Nanobody Side Chains at the Surface of a BON Domain Protein

The surface covered by the nanobody comprised one face of a helix, the extended stretch of chain leading into it, and the end of a second helix with its following loop. It belonged to a BON domain-containing protein from a Planctomycetaceae bacterium. All structures and binding outcomes described here were computed, and none was measured.

Target sequence: MTQGLQMESAPRLSSHEQQAIQAASEAVLSSNSHLLNEPVFCSFRDGIIILTGRVRSFYKKQIAQTIVAEIAGVQQVVNQIEVDGSH

Starting nanobody: QVQLQESGGGLVQAGGSLRLSCAASGRSFRILIDGWYRQAPGKERELVATIAFNGIIYYADSVRGRFTIARDNAKNTVYLQMNSLNPEDTAVYYCNALILYGSTHGISRYWGQGTQVTVSS

The predicted pose of the binder on its target:
Amino acid sequence: MTQGLQMESAPRLSSHEQQAIQAASEAVLSSNSHLLNEPVFCSFRDGIIILTGRVRSFYKKQIAQTIVAEIAGVQQVVNQIEVDGSH
Amino acid sequence: QVQLQESGGGLVQAGGSLRLSCAASGRSFRILIDGWYRQAPGKERELVATIAFNGIIYYADSVRGRFTIARDNAKNTVYLQMNSLNPEDTAVYYCNALILYGSTHGISRYWGQGTQVTVSS
Repeated sequence: MTQGLQMESAPRLSSHEQQAIQAASEAVLSSNSHLLNEPVFCSFRDGIIILTGRVRSFYKKQIAQTIVAEIAGVQQVVNQIEVDGSH
Repeated sequence: QVQLQESGGGLVQAGGSLRLSCAASGRSFRILIDGWYRQAPGKERELVATIAFNGIIYYADSVRGRFTIARDNAKNTVYLQMNSLNPEDTAVYYCNALILYGSTHGISRYWGQGTQVTVSS
């Protein structure tokens, strides 16, 4: 009858799928040339990515947000990265 | 929209091997996770294996060491190599993808129609 087209938008994800997306997102963040040597982390739950860590500039904080927004298919990015501009 | 098409199922003797394929087609999409699920008659659908876009792989305990998942990014095709098959592996196998489509910021889940794998004793 219907072939090849079974789609669910905003699907419920298993814990395994959430962990895999989280690990993949962290790998993309850690490999970005602007974020090298900046301790940036993310967690992924129910369509929400939470960014944490510490970076040296607001520019780097915004790069991290842009990267994960592209990955997450964004329902929400909660950006809790601290900016340590004291230098 | 994205379409997933499985192939490679069939009848095989216990101890044998099969290779399943799942080709994804459509416009301007990115696959975040490819996966294989299976459903035996009268049972719930269960996860078999996944591979994320960065290459991180997971296997269910019941297939670890016997099944191998791999992806050809150029063809948008994921494979499941199934070795040392036993009758308990008999099921309809479904590919599944979590996909970011075009410029939208939503994740969607897509399923194929399924391919039958039957392992005779």

Residues were numbered sequentially along each chain, without an antibody numbering scheme. Every change was made in the binder, and each candidate was compared with the best design so far, called the reference. The starting nanobody, which could not be placed reliably on the target, was the first reference.

With Leu98→Asn and Ile107→Arg in CDR3, the binder was predicted to bind worse. Both changes exchanged hydrophobic side chains for polar ones, but neither design had a dependable pose, so contacts could not explain the result.

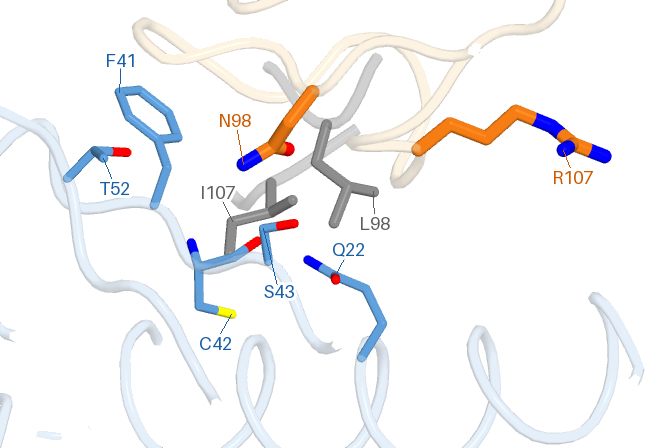
Leu98→Asn and Ile107→Arg near target Gln22, Phe41 and Cys42, with the old binder laid onto the new pose (old side chains gray, new ones orange, target residues blue). Here and below, any dashes link polar atoms that lie close in one sampled model; some don't hold up in repeat predictions, and the text doesn't count them.

For Phe53→Ile, Ile56→Leu and Tyr58→Phe in CDR2, the computed consequence was a loss in complex formation. Trading an aromatic ring for a branched chain, reshaping another chain and removing a hydroxyl left the binder still without a defined site.

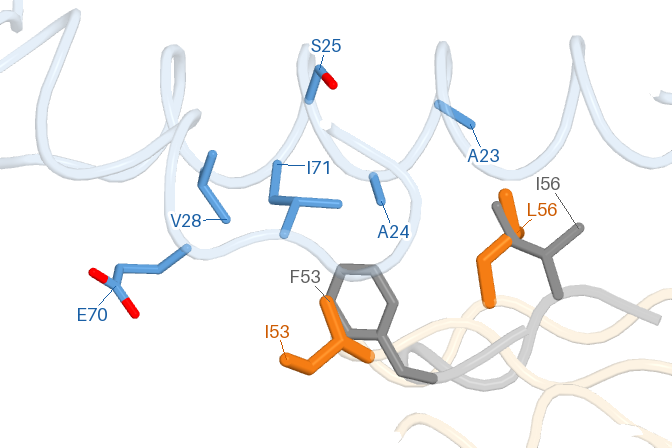
Phe53→Ile and Ile56→Leu with target Ala23, Ala24, Glu70 and Ile71.

Applied to the reference, Leu100→Ile and His105→Arg in CDR3 favored predicted binding. A well-defined pose appeared, in which Ile100 rested against target Ala72 and Gly73 while Arg105 grazed target Val74. These small target residues may have let CDR3 approach closely, though neither change could be credited alone. This candidate became the reference.

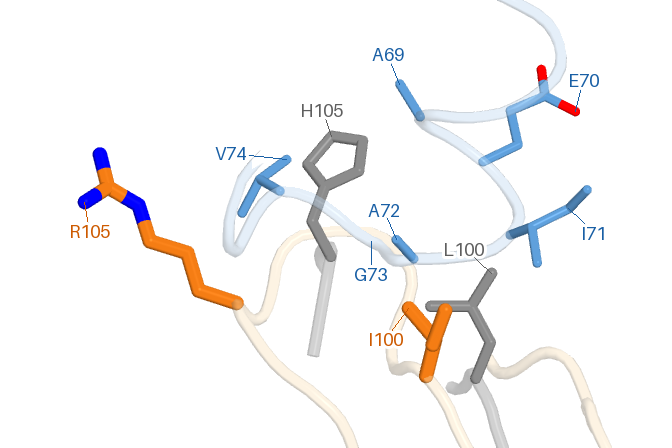
Leu100→Ile and His105→Arg beside target Ala72, Gly73 and Val74.

In modelled binding, Tyr58→Ser in CDR2 with Leu98→Ile and Gly106→His in CDR3 made the binder far inferior to the reference. Tyr58 had lain against target His16, Leu98 against target Leu13 and Glu17, and Gly106 just within reach of target Gln75. The pose became uncertain, perhaps because serine could not replace the ring or isoleucine branched too near the backbone.

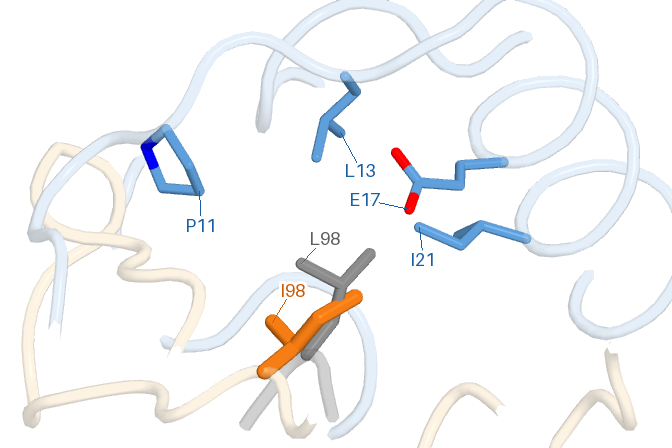
Leu98→Ile laid onto the earlier pose, with target Pro11, Leu13, Glu17 and Ile21.

Carrying Asn54→Val in CDR2 and Leu98→Gln and Ile100→Pro in CDR3, the next candidate was expected to bind much worse. It had no reliable pose, whereas Asn54 had met target Ala24 and the other two positions had anchored CDR3. Glutamine may have suited target Leu13 poorly, and proline may have distorted the loop beside target Ala72 and Gly73.

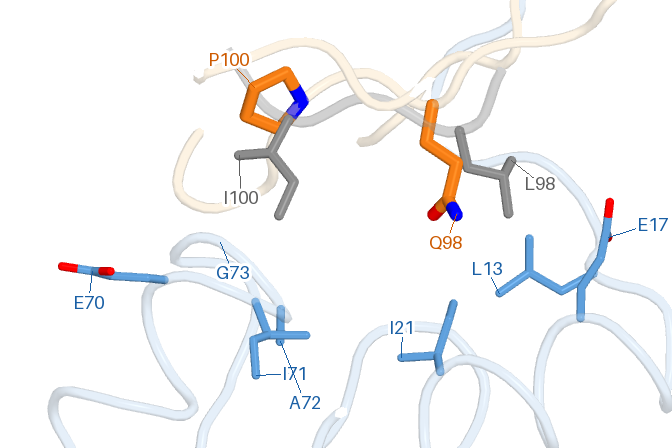
Leu98→Gln and Ile100→Pro laid onto the earlier pose, with target Leu13, Glu17, Ala72 and Gly73.

The CDR2 changes Ala52→Tyr and Ile56→Phe brought a large predicted loss. Ala52 had brushed target Ala20 and Ala24, and Ile56 had covered target Ala23 and Ala24. The defined pose disappeared, suggesting that this flat, alanine-rich helix face offered no pocket for two added rings.

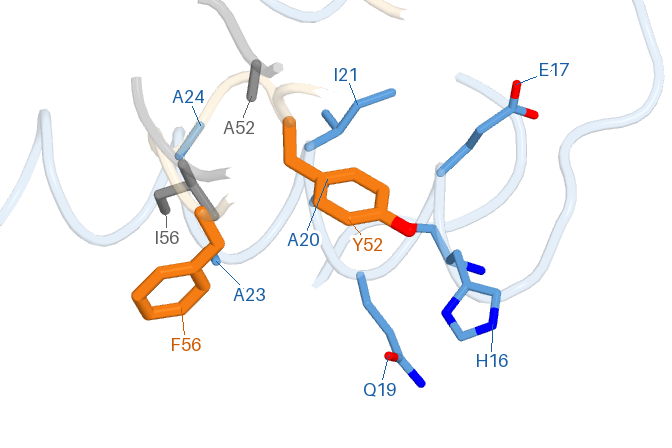
Ala52→Tyr and Ile56→Phe laid onto the earlier pose, with target Ala20, Ala23 and Ala24.

Together, Asn54→Phe and Tyr58→Arg in CDR2 and Ile107→Thr in CDR3 strongly disfavored modelled binding. Ile107 had formed a main-chain hydrogen bond with target Ala10 and touched target Pro11 and Phe44. The candidate could not be placed reliably. Reduced hydrophobic contact there, crowding at target Ala24 or loss of the ring against target His16 could each have contributed.

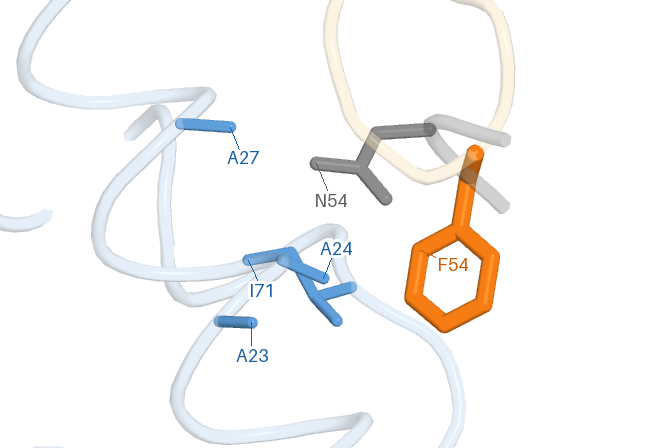
Asn54→Phe with target Ala23, Ala24, Ala27 and Ile71.

On its own, Gly106→Lys in CDR3 left the binder inferior in predicted binding. The glycine had only skimmed target Gln75, so that contact hardly explained why the pose became uncertain. The loop may have depended on glycine's flexibility in this particular sequence.

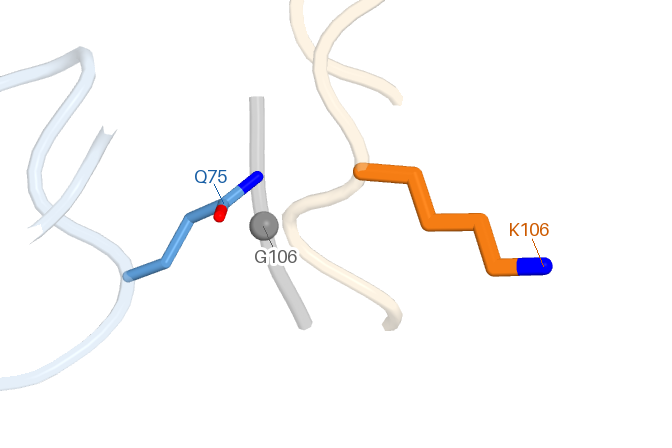
Gly106→Lys beside target Gln75.

With Ile100→Gln, Ile107→Leu and Ser108→Tyr in CDR3, the binder was predicted to bind better. Gln100 stayed against target Gly73 and added hydrogen bonds to the backbone of target Gly73 and Val74, a suitable use of an amide beside an exposed loop. Leu107 kept the main-chain bond to target Ala10 but now leaned on target Gly73 and Gln75. Tyr108 covered target Ser9 as well as Met7, which the serine had already touched.

Elsewhere, binder Leu32 reached target Gly73, binder Phe53 shifted from target Ile71 to Ala72, and binder Asn54 left target Ala24 to hydrogen-bond with the backbone of target Ala20. Binder Tyr37 lost its hydrogen bond to target Glu17. All three changes were carried forward, with their separate effects unresolved.

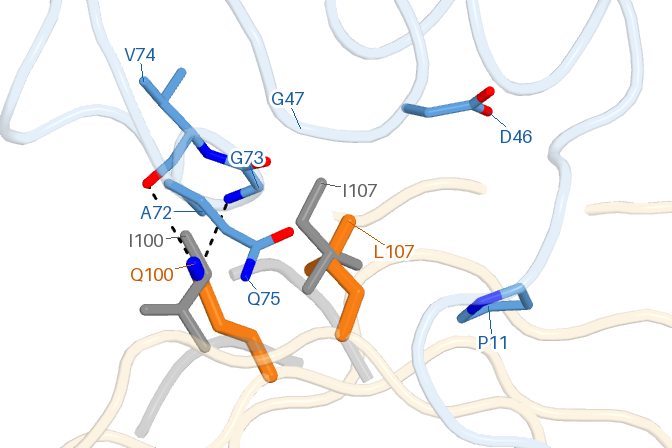
Ile107→Leu and Ile100→Gln with target Pro11, Gly73, Val74 and Gln75.

Tyr58→His in CDR2, combined with Arg105→His and Tyr108→Gln in CDR3, produced a large computed loss. In the reference, Arg105 hydrogen-bonded to the backbone of target Ala69, Ile71 and Val74, at the end of the second helix, where free carbonyls typically welcome a positive group. Histidine probably lacked the reach, but the tyrosines against target His16, Met7 and Ser9 had also gone, and no dependable pose remained.

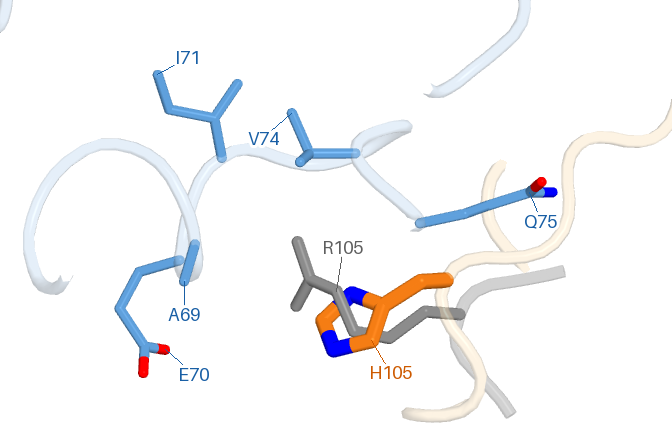
Arg105→His with target Ala69, Ile71, Val74 and Gln75.

Applied to the reference, Tyr108→Thr and Tyr110→Arg in CDR3 weighed heavily against predicted binding. Both rings had rested on target Met7, and the binder had no settled position without them. Methionine packs well against aromatic faces, which these polar replacements presumably could not imitate.

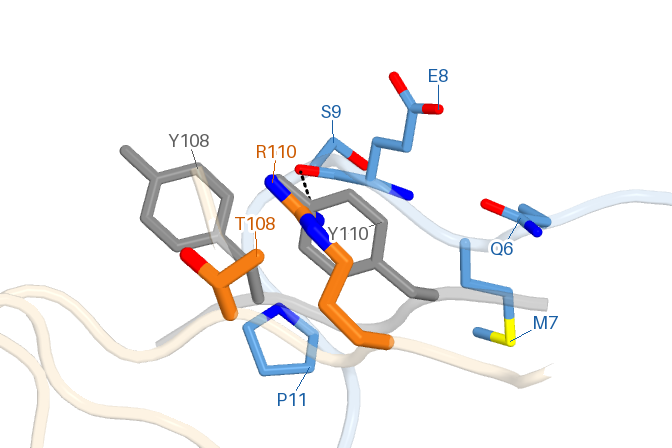
Tyr108→Thr and Tyr110→Arg with target Met7, Glu8 and Ser9.

In expected binding, the CDR3 changes Gly106→Met, Leu107→Phe and Arg109→His made the binder far inferior. Arg109 had paired its main chain with target Glu8, touched target Pro11, hydrogen-bonded to the backbone of target Arg12 and formed a salt bridge with target Glu17. Shorter, largely neutral histidine was unlikely to sustain that network, although added bulk near target Gly73 and Gln75 may also have unsettled the pose.

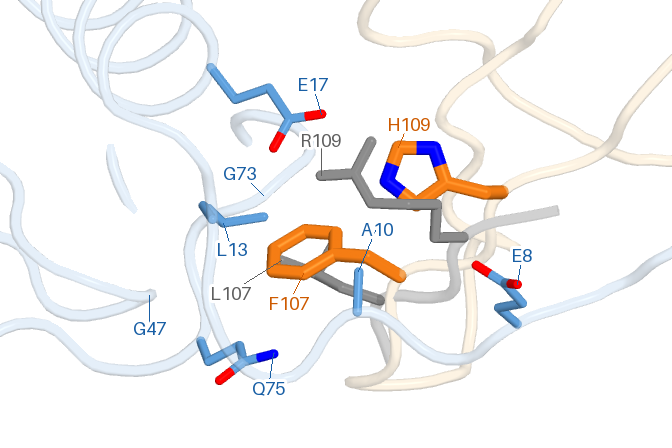
Leu107→Phe and Arg109→His with target Glu8, Ala10, Glu17 and Gly73.

With only Ala52→Ile in CDR2, the binder was predicted to bind worse. Isoleucine pressed on target Ala20, which alanine had merely grazed, but binder Asn54 lost its hydrogen bond to that residue and binder Ile56 lost contact with it. The larger side chain apparently held its neighbors off the helix, consistent with the earlier tyrosine candidate.

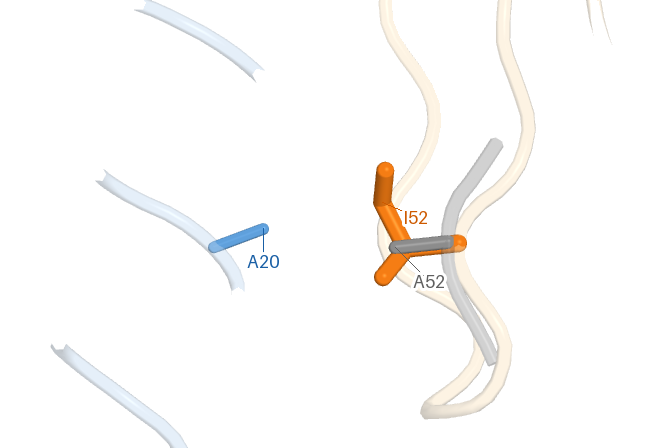
Ala52→Ile beside target Ala20.

Ile33→Ala in CDR1 made no appreciable difference to computed complex formation. Alanine still touched target Glu17, and binder Leu98 gained contact with the same residue, so the larger side chain seemed dispensable. The reference was retained.

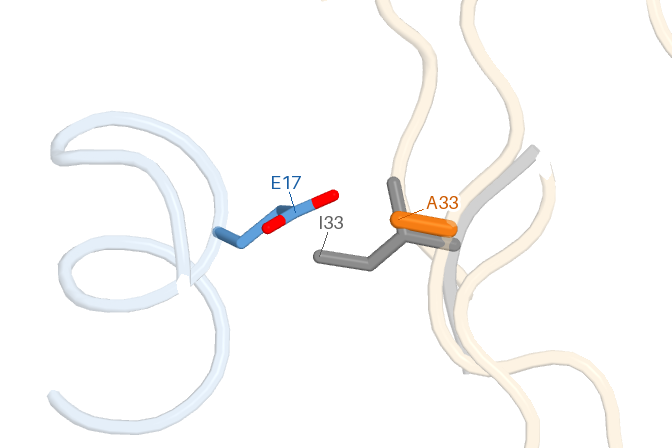
Ile33→Ala beside target Glu17.

Introduced into CDR3, Gly102→Leu favored predicted binding. Neither residue made a consistent contact with the target, so the interface did not explain the gain, and an effect on loop shape remained conjecture. This candidate became the reference.

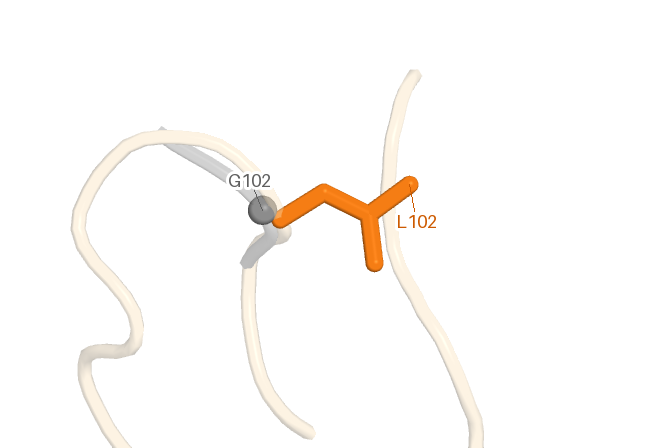
Gly102→Leu, with no target residue close enough to be drawn.

In modelled binding, Arg109→Leu and Tyr110→Phe in CDR3 left the binder far inferior, with no reliable pose. Phenylalanine preserved a ring for target Met7, whereas leucine could provide neither the salt bridge to target Glu17 nor the side-chain hydrogen bond to target Arg12. Loss of the arginine was therefore the likelier cause, though it was not isolated.

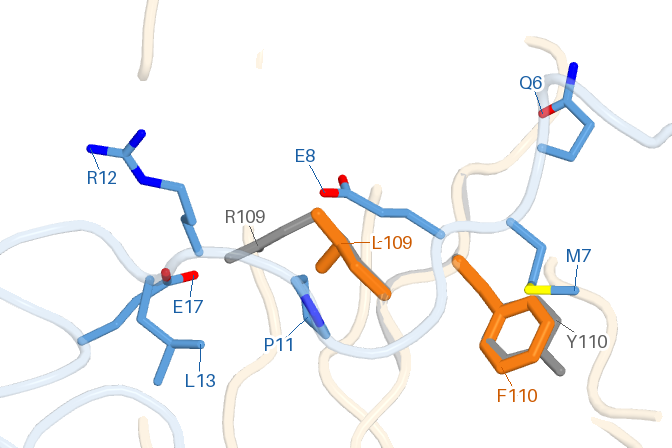
Arg109→Leu and Tyr110→Phe laid onto the earlier pose, with target Met7, Arg12 and Glu17.

With Ile33→Ala and Asp34→Met in CDR1 and Gly106→Lys in CDR3, the binder was expected to bind better. Ala33 remained against target Glu17, Met34 had no persistent target contact, like the aspartate before it, and Lys106 only brushed target Gln75. Binder Phe53 gained contact with target Ala20 and Ile21, and binder Leu98 with target Glu17. Removing a negative charge may have eased the approach to this glutamate, but Asp34→Met was never tested alone. Since Ala33 had been neutral and Lys106 unfavorable in earlier backgrounds, context appeared to matter. All three were carried forward.

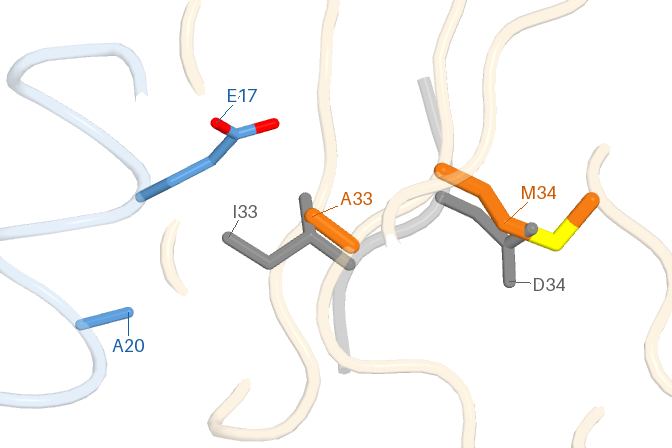
Ile33→Ala and Asp34→Met with target Glu17 and Ala20.

For Gln100→Ile and Tyr108→Arg in CDR3, the computed consequence was a large loss. Ile100 only grazed target Gly73 and could not supply the glutamine's hydrogen bonds, while Arg108 left target Met7 and Ser9 for a marginal contact with Pro11. Binder Leu32 and Phe53 lost contact with target Gly73 and Ala72, respectively, and binder Arg105 lost its bond to target Ile71. The grip on both the loop and the strand appeared to have loosened.

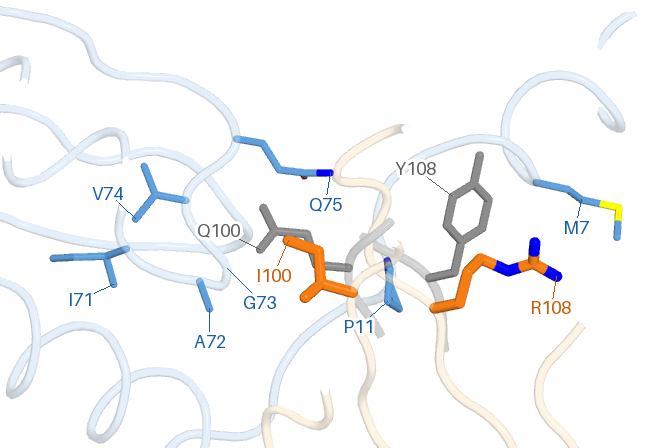
Gln100→Ile and Tyr108→Arg with target Met7, Pro11, Gly73 and Val74.

The best design overall was thus the reference carrying Ala33, Met34, Gln100, Leu102, Arg105, Lys106, Leu107 and Tyr108. It had a well-defined modelled interface and was predicted to bind far better than the starting nanobody.

Final nanobody: QVQLQESGGGLVQAGGSLRLSCAASGRSFRILAMGWYRQAPGKERELVATIAFNGIIYYADSVRGRFTIARDNAKNTVYLQMNSLNPEDTAVYYCNALIQYLSTRKLYRYWGQGTQVTVSS

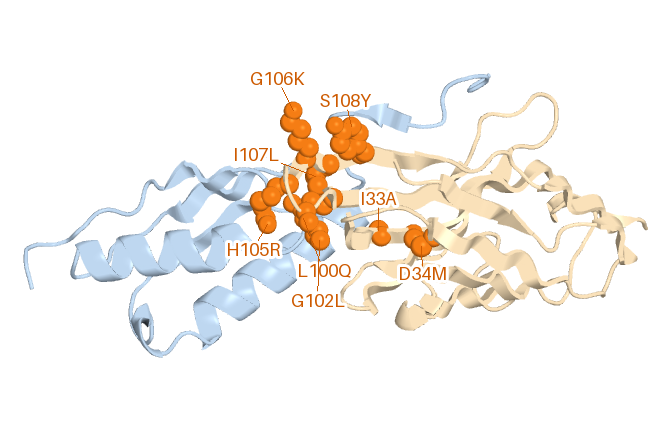
The whole final complex, with the target pale blue, the binder pale orange and side chains differing from the start shown as orange spheres.

The predictions favored a binder that ran alongside the target's extended stretch, pairing the main chains of binder Leu107, Arg109 and Trp111 with target Ala10, Glu8 and Gln6. They favored aromatic rings at binder positions 108 and 110 over target Met7, leucine at 107, and a long, positive side chain at 109 to reach target Glu17. At the end of the second helix and its loop, the preferred partners were hydrogen-bond donors, binder Gln100 and Arg105, directed at the target backbone between Ala69 and Val74.

Along the first helix, the predictions favored close packing, with binder Leu98 on target Leu13 and Glu17, binder Tyr58 on target His16, and binder Phe53, Asn54 and Ile56 gathered around target Ala20. A small residue was preferred at binder position 52 and sufficed at 33. Bulk at position 52 was the clearest thing to avoid. Replacing either interface arginine, Leu98 or the contacting tyrosines also accompanied predicted losses, although that evidence came from combined changes and was less certain for any single position.